Scientist: What is the target, and where is the site?

Colleague: It is bacterial RuvC, the nuclease that resolves Holliday junctions in DNA. The site spans several strands and a neighbouring helix. All structures and binding outcomes here are computed, not measured.

Scientist: The target sequence is: MRVLGIDPGTLRTGYGLVEGSRDLVRPLDYGSIATSPRDQLSLRLQKIYDAVRELIAIHRPDWVALETPFLSRNFQSALKLGQSKGVALLAAVHGGIPIAEYTPAQVKSAVTGYGSADKAQIQEMVKRILGLAETPQPADVADALAIALCHIYCHLSREQMGLRP

The starting nanobody is: EVQLVESGGGVVQPGGSLRLSCAASGSLSDIRVMAWYRQAPGKQRELVALIYQDGSTTSADSVKGRFTISRVNAKDTVYLQMNSLRPEDTALYYCYMRDLDGYDINFYWGQGTLVTVSS

Computed backbone of the complex, before any changes:
């Protein structure tokens, strides 16, 4: 099962493509989509949409996984996050790929066993689980991989537990 | 500016073979994906074969067992060995590469090389 995890942001959107089977998970591709703060927001959002569409077209993931946004004290930050997430969702819909959404606590719990894990704990566990030589940089990339892993673990666990007596 | 340069296209009879190659004209950093796409007249561009950094590959069902993608470890070069060619393989074949520059995604497309399979 291939999962494309997306960690949205207008300046930088993280992505992580993870292939998972029963006891074997591995990263196939990961990185970030950077935009220029000098560009109009509409062009920055277009870049994010186009890049996610390209990633979907190339990799044909079985799922796109995203994190459910937090309520933020900063209205501008929450608005920008919603805009970048919106174009990522639209790219998944236009690519014909099903979407799964997870809370930050679900992602943290799935990767570390703790719903309250900090960023450094997430990064270290992503590195260990995926056998990476270095902690992924920037943190948005590790977060995107964590989101993808979250979906793989939740989905595979449901399939194994879905057997009926 | 980095450009992808395809070569090896041409005219071949059904059942024949061709080997496509593609190289970057400049230096790419941390190439994560190399692929071949094709577009026949009046059709959408489709993935033919893809190779990841770890050497794992994916191919379209229509070319499985006939086409093999490979990459050269020391170079920014990807190949497509095409065997048992059929008239429906006639298309413009595009090279694709995706790298990271400081973890930032970049997409590169070649201009394409024409493959014609005809009797």
């Amino acid at each position: 099962m291939r999962v494309l995890g997306i960690d949205p942001g207008t300046l930088r959107t993280g992505y992580g493509l993870v292939e998972g089977s029963r006891d074997l998970v591995r990263p196939l591709d990961y990185g970030s989509i950077a935009t220029s703060p000098r560009d109009q927001l509409s062009l920055r959002l277009q870049k994010i949409y186009d890049a996610v569409r390209e990633l979907i077209a190339i990799h044909r993931p079985d799922w796109v996984a995203l994190e459910t946004p937090f309520l933020s004290r900063n209205f501008q930050s929450a608005l920008k996050l919603g805009q970048s997430k919106g174009v990522a969702l639209l790219a998944a819909v236009h690519g014909g790929i099903p979407i799964a959404e997870y809370t930050p606590a679900q992602v943290k719990s799935a990767v570390t066993g703790y719903g309250s894990a900090d960023k450094a704990q997430i990064q270290e566990m992503v590195k260990r689980i995926l056998g990476l030589a270095e902690t992924p940089q920037p943190a948005d990339v590790a977060d995107a991989l964590a989101i993808a892993l979250c979906h793989i673990y939740c989905h595979l666990s449901r399939e194994q537990m879905g057997l009926r007596p | 500016e980095v450009q992808l340069v395809e070569s090896g296209g041409g005219v071949v009879q059904p059942g024949g073979s061709l080997r496509l190659s593609c190289a970057a004209s400049g230096s790419l950093s941390d190439i994560r994906v190399m692929a071949w796409y094709r577009q026949a007249p009046g059709k959408q561009r489709e993935l033919v074969a893809l190779i990841y950094q770890d050497g794992s590959t994916t191919s379209a069902d229509s070319v499985k067992g006939r086409f093999t993608i490979s990459r050269v470890n020391a170079k920014d070069t990807v190949y497509l060995q095409m065997n048992s060619l059929r008239p429906e393989d006639t298309a413009l074949y595009y090279c694709y590469m995706r790298d990271l520059d400081g973890y930032d995604i970049n997409f590169y497309w070649g201009q394409g090389t024409l493959v014609t399979v005809s009797s």

Numbering each chain sequentially, without an antibody scheme, how do they meet?

Colleague: The nanobody's CDR3 loop pairs its backbone with target S32, while its I105 and F107 reach the helix. CDR2 lies by target R2, L28 and H59, and CDR1 touches target Y30. Residues belong to the nanobody unless marked as the target's. Each mutant is built on and compared with the reference, the best design so far.

Scientist: What do R98D and Y103V in CDR3 do?

Colleague: This mutant is a far poorer predicted binder. R98 had a salt bridge to target D29 and a hydrogen bond to target Y15, while Y103 lay against target Q137 and P138. Aspartate might repel target D29, but the mutant cannot be placed reliably, and neither mutation is isolated.

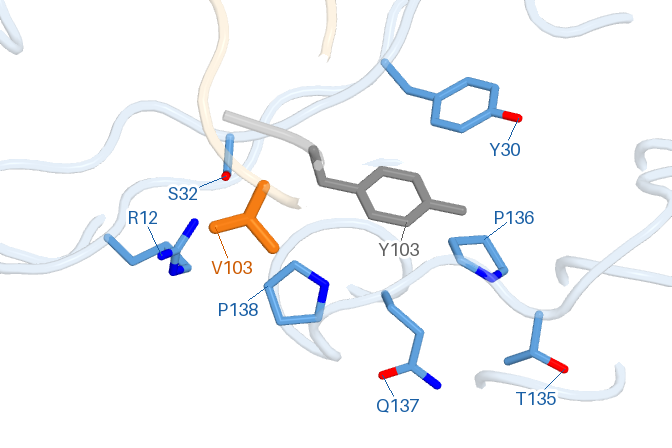
Y103V laid onto the reference pose near target S32, Q137 and P138, with the old side chain gray, the new orange and target residues blue. Throughout, dashed lines are the polar contacts of just the one model drawn; a bond that most other predictions lack is treated as absent in the text.

Scientist: And L50D in CDR2, with Y96H and D104N in CDR3?

Colleague: It comes out far behind in the prediction. L50 and Y96 both touched target I58, and D104 paired with target R12. No dependable pose emerges, but more polar side chains plausibly suit that isoleucine poorly, and neutral asparagine cannot form a salt bridge.

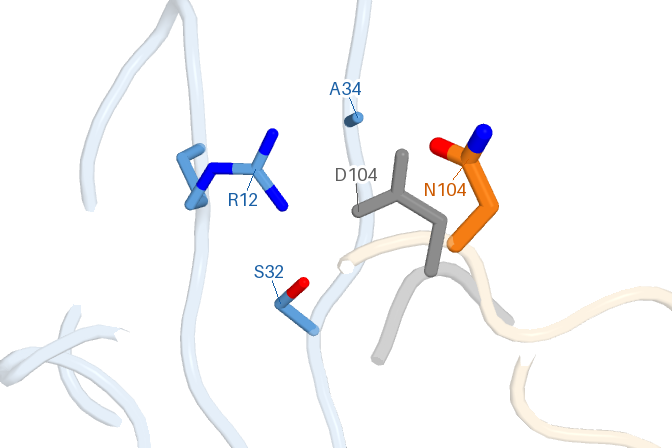
D104N laid onto the reference pose near target R12, S32 and A34.

Scientist: What about D54N and S56V in CDR2?

Colleague: The mutant is predicted to bind better and becomes the reference. Valine rests on target L28, which serine only grazed, suggesting a useful hydrophobic contact. N54 remains peripheral, and its share is unclear. Elsewhere, D104 leaves target R12 and S32 for the backbone of target A34.

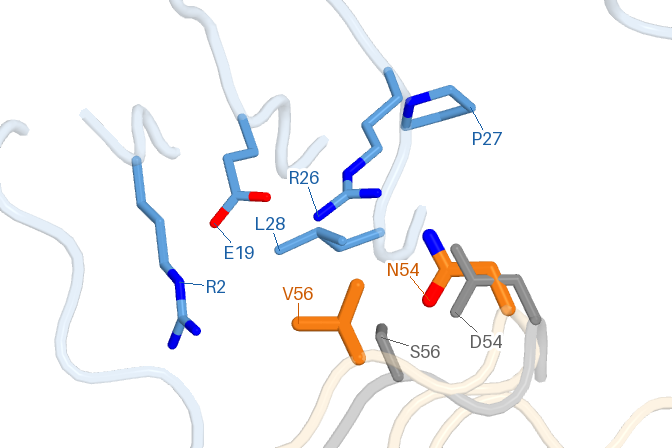
S56V and D54N beside target R26, P27 and L28.

Scientist: How does Y52F in CDR2 fare?

Colleague: It is predicted to improve binding and is carried forward. Without the hydroxyl, the ring loses its hydrogen bond to target H59, but still nestles against target L17, L28 and H59 and now meets target D29. Ring packing seems to matter more than that bond.

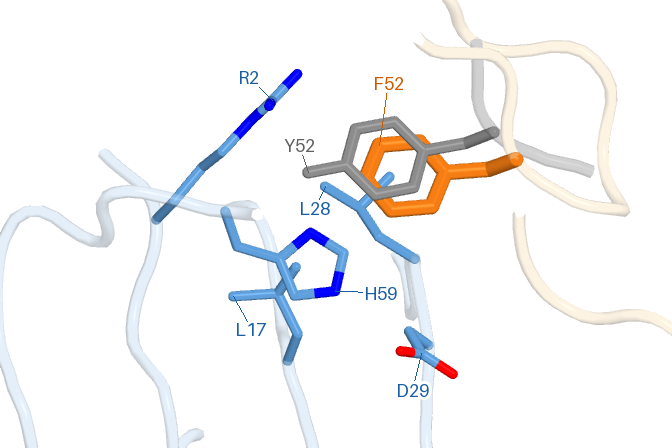
Y52F among target L17, L28, D29 and H59.

Scientist: What happens with R98P, G102K and D104E in CDR3?

Colleague: They are predicted to impair binding greatly. In the reference, R98 forms a salt bridge with target D29, and D104 with target K47. The new contacts are uncertain. Proline could distort the loop, lysine could repel nearby target R12, and glutamate may be too long.

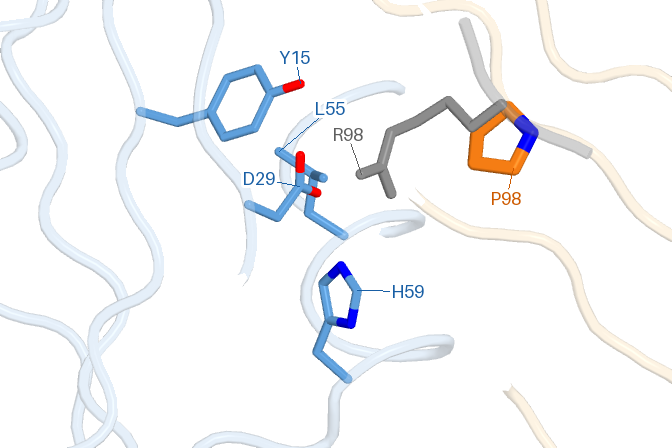
R98P laid onto the reference pose near target D29, L55 and H59.

Scientist: And L50H with T58R in CDR2?

Colleague: This is a poorer predicted binder. H50 gains a hydrogen bond to the backbone of target I58, but position 58 trades its bond to target R2 for a place beside target R60. The pose shifts, and R32 loses target Y30. Repulsion between the arginines may contribute.

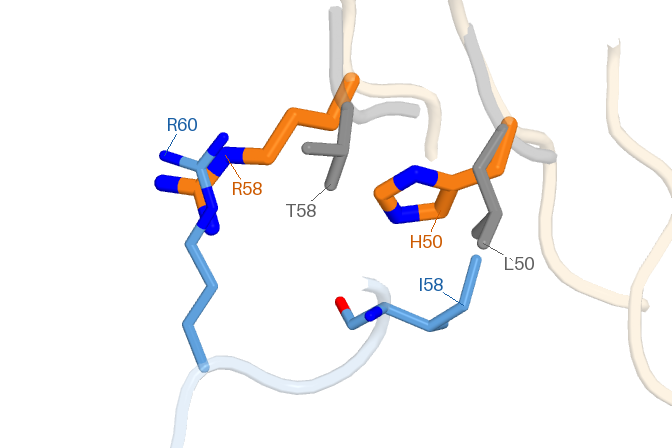
T58R and L50H near target I58 and R60, with the old binder laid onto the new pose.

Scientist: What does Y103G in CDR3 do?

Colleague: It comes out about level in the prediction, so the reference stays. The ring's contacts with target Q137 and P138 vanish, while the backbone bonds to target S32 survive. This position apparently works mainly through its backbone.

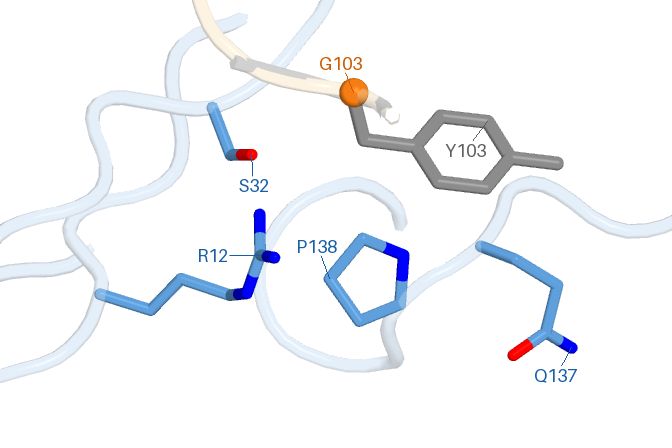
Y103G beside target S32, Q137 and P138.

Scientist: How about L100H and D104V in CDR3?

Colleague: The mutant is predicted to bind far worse. Position 100 swaps target G31 for a hydrogen bond to target Y15. Valine loses the aspartate's links to target A34 and K47, and both Y103 and I105 lose bonding to target S32. Together, the mutations seem to loosen the loop from the strand.

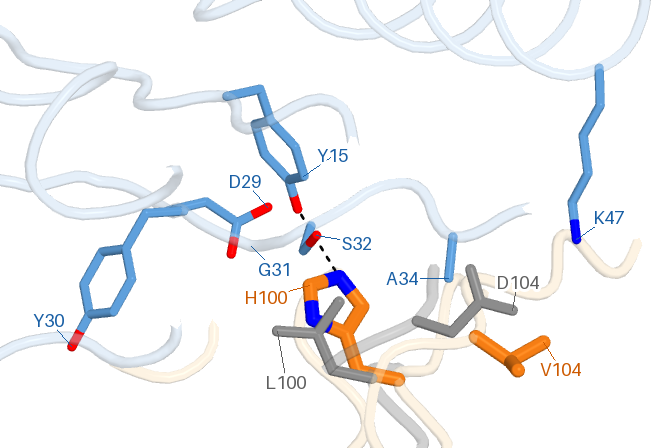
L100H and D104V near target Y15, G31, A34 and K47.

Scientist: And T57D in CDR2 with I105L in CDR3?

Colleague: That pair falls far behind in the prediction. T57 only brushed target R2, whereas I105 fitted against target Y15, I33 and L55. Leucine's different branching may fit badly, but with two mutations and no trustworthy pose, that is a guess.

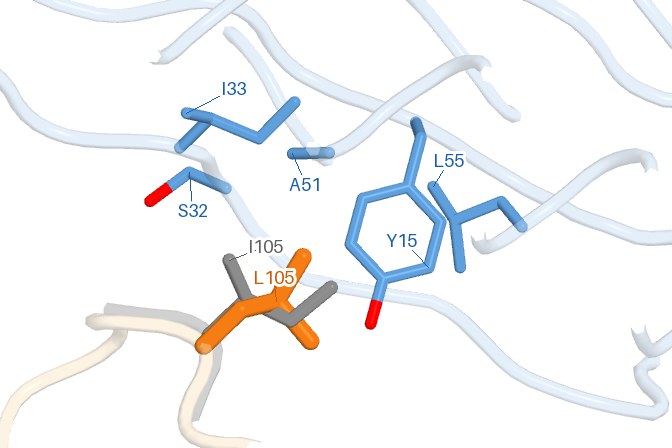
I105L among target Y15, S32, I33 and L55.

Scientist: What about V33T in CDR1?

Colleague: It is predicted to bind worse. Valine made only slight contact, while threonine hydrogen-bonds to target H59, and R32 gains a salt bridge to target D29. These contacts do not explain the result.

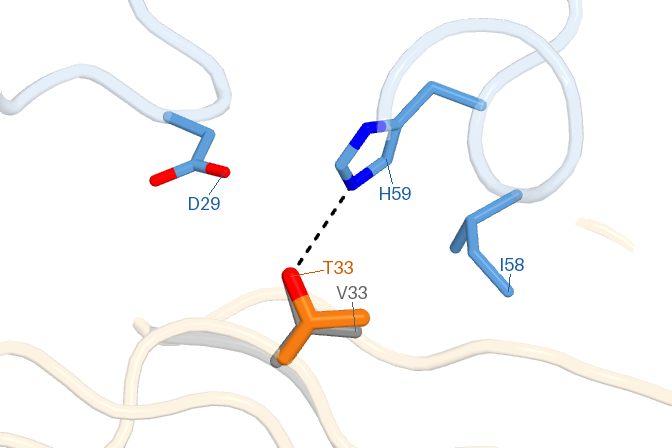
V33T near target D29, I58 and H59.

Scientist: And T58D in CDR2 with G102D in CDR3?

Colleague: This mutant comes out ahead in the prediction and becomes the reference. Position 58's hydrogen bond to target R2 becomes a salt bridge, and R32 pairs with target D29. D102, like the glycine, hardly reaches target R12. Matching the target's positive charges probably helps, though neither mutation can take sole credit.

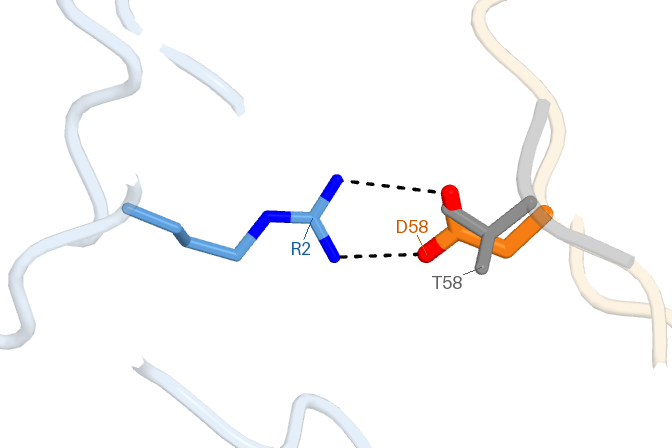
T58D beside target R2.

Scientist: What of V33L, D58N and I105T, one in each CDR?

Colleague: They make a much poorer predicted binder, with no reliable placement. Asparagine removes the charge that paired with target R2, and threonine brings a smaller, polar group to the hydrophobic patch I105 occupied. Either could hurt, as could extra bulk at the lightly engaged position 33.

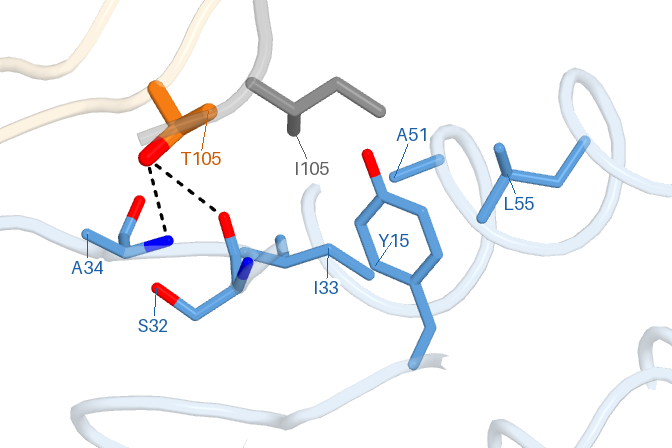
I105T among target Y15, S32, I33 and L55.

Scientist: How do D58E in CDR2 and R98Q and L100V in CDR3 fare?

Colleague: They are predicted to impair binding severely. The reference has D58 paired with target R2, R98 with target D29, and L100 against target G31. Altered reach, charge or shape might disturb these, but the pose is too uncertain to say which.

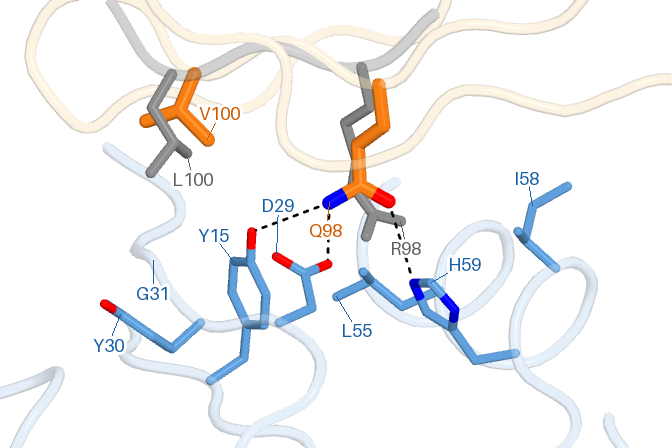
R98Q and L100V near target D29, G31, L55 and H59.

Scientist: And F52Y in CDR2, with R98T and Y103G in CDR3?

Colleague: This is a better predicted binder, and it becomes the reference. Y52 regains its hydrogen bond to target H59, G103 keeps the backbone pairing, and V33 now meets target I58. T98 gives up the salt bridge to target D29 and finds no lasting partner, so that bridge appears dispensable here. Since phenylalanine was favored earlier and Y103G alone was neutral, the gain may come from R98T or from the combination.

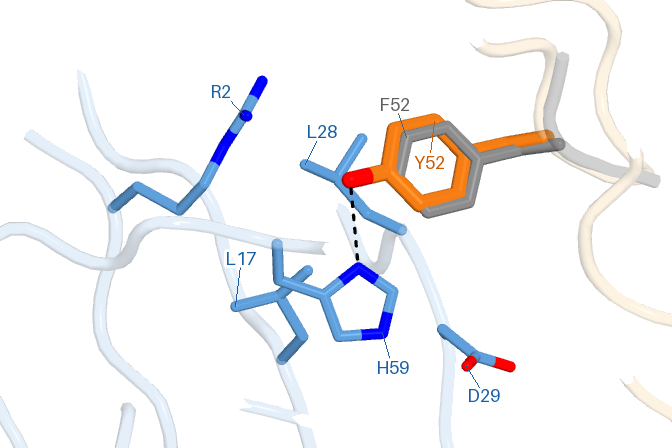
F52Y among target L17, L28, D29 and H59.

Scientist: What about V56T in CDR2, with Y96R and F107L in CDR3?

Colleague: It is predicted to bind much worse. R96 makes a salt bridge with target E54 but loses the tyrosine's packing against target I58. L107 keeps target E54 but loses target A51 and L55, T56 loses target R26, and G103's backbone pairing slips from target S32 to A34. A new charge pair apparently cannot offset these disruptions.

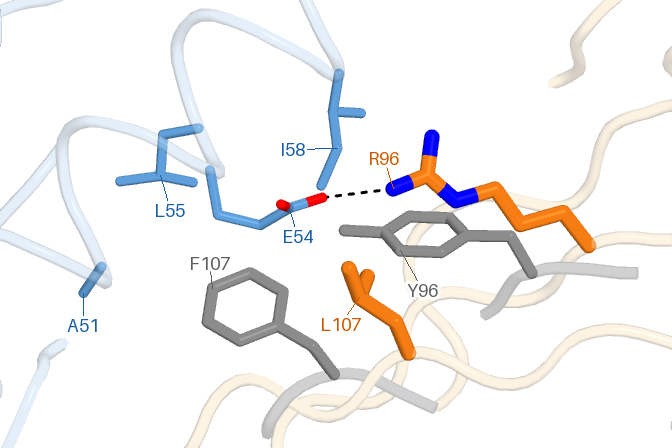
F107L and Y96R beside target A51, E54, L55 and I58.

Scientist: Which design is best overall?

Colleague: The one carrying D54N, S56V, T58D, R98T, G102D and Y103G, with Y52 restored. It is predicted to bind far better than the start, with a confidently modelled interface.

Its sequence is: EVQLVESGGGVVQPGGSLRLSCAASGSLSDIRVMAWYRQAPGKQRELVALIYQNGVTDSADSVKGRFTISRVNAKDTVYLQMNSLRPEDTALYYCYMTDLDDGDINFYWGQGTLVTVSS

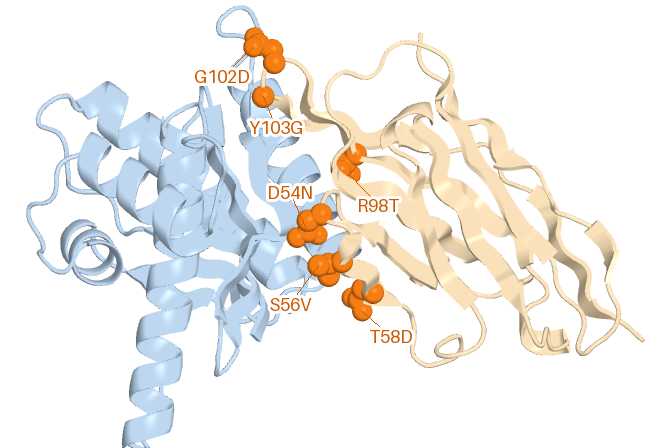
The final complex, with the target pale blue, the binder pale orange and side chains that differ from the start as orange spheres.

Scientist: So what does this target want from a binder?

Colleague: The predictions favor a CDR3 whose backbone pairs with target S32 through positions 103 and 105, with no side chain needed at 103. Beside that pairing, the best design keeps isoleucine at 105 against target Y15 and I33, aspartate at 104 by target A34 and K47, and leucine at 100. Aromatic rings at 96 and 107 cover the helix. These five positions changed only in combinations, so their individual needs are inferred.

In CDR2, the predictions favor an aromatic ring at 52, valine at 56 against target L28, and aspartate at 58 facing target R2. Position 98 can be a small threonine. They disfavor threonine at 33 and combinations that bring like charges together, put polar groups on hydrophobic patches or disturb the strand pairing, even when a new hydrogen bond or salt bridge appears.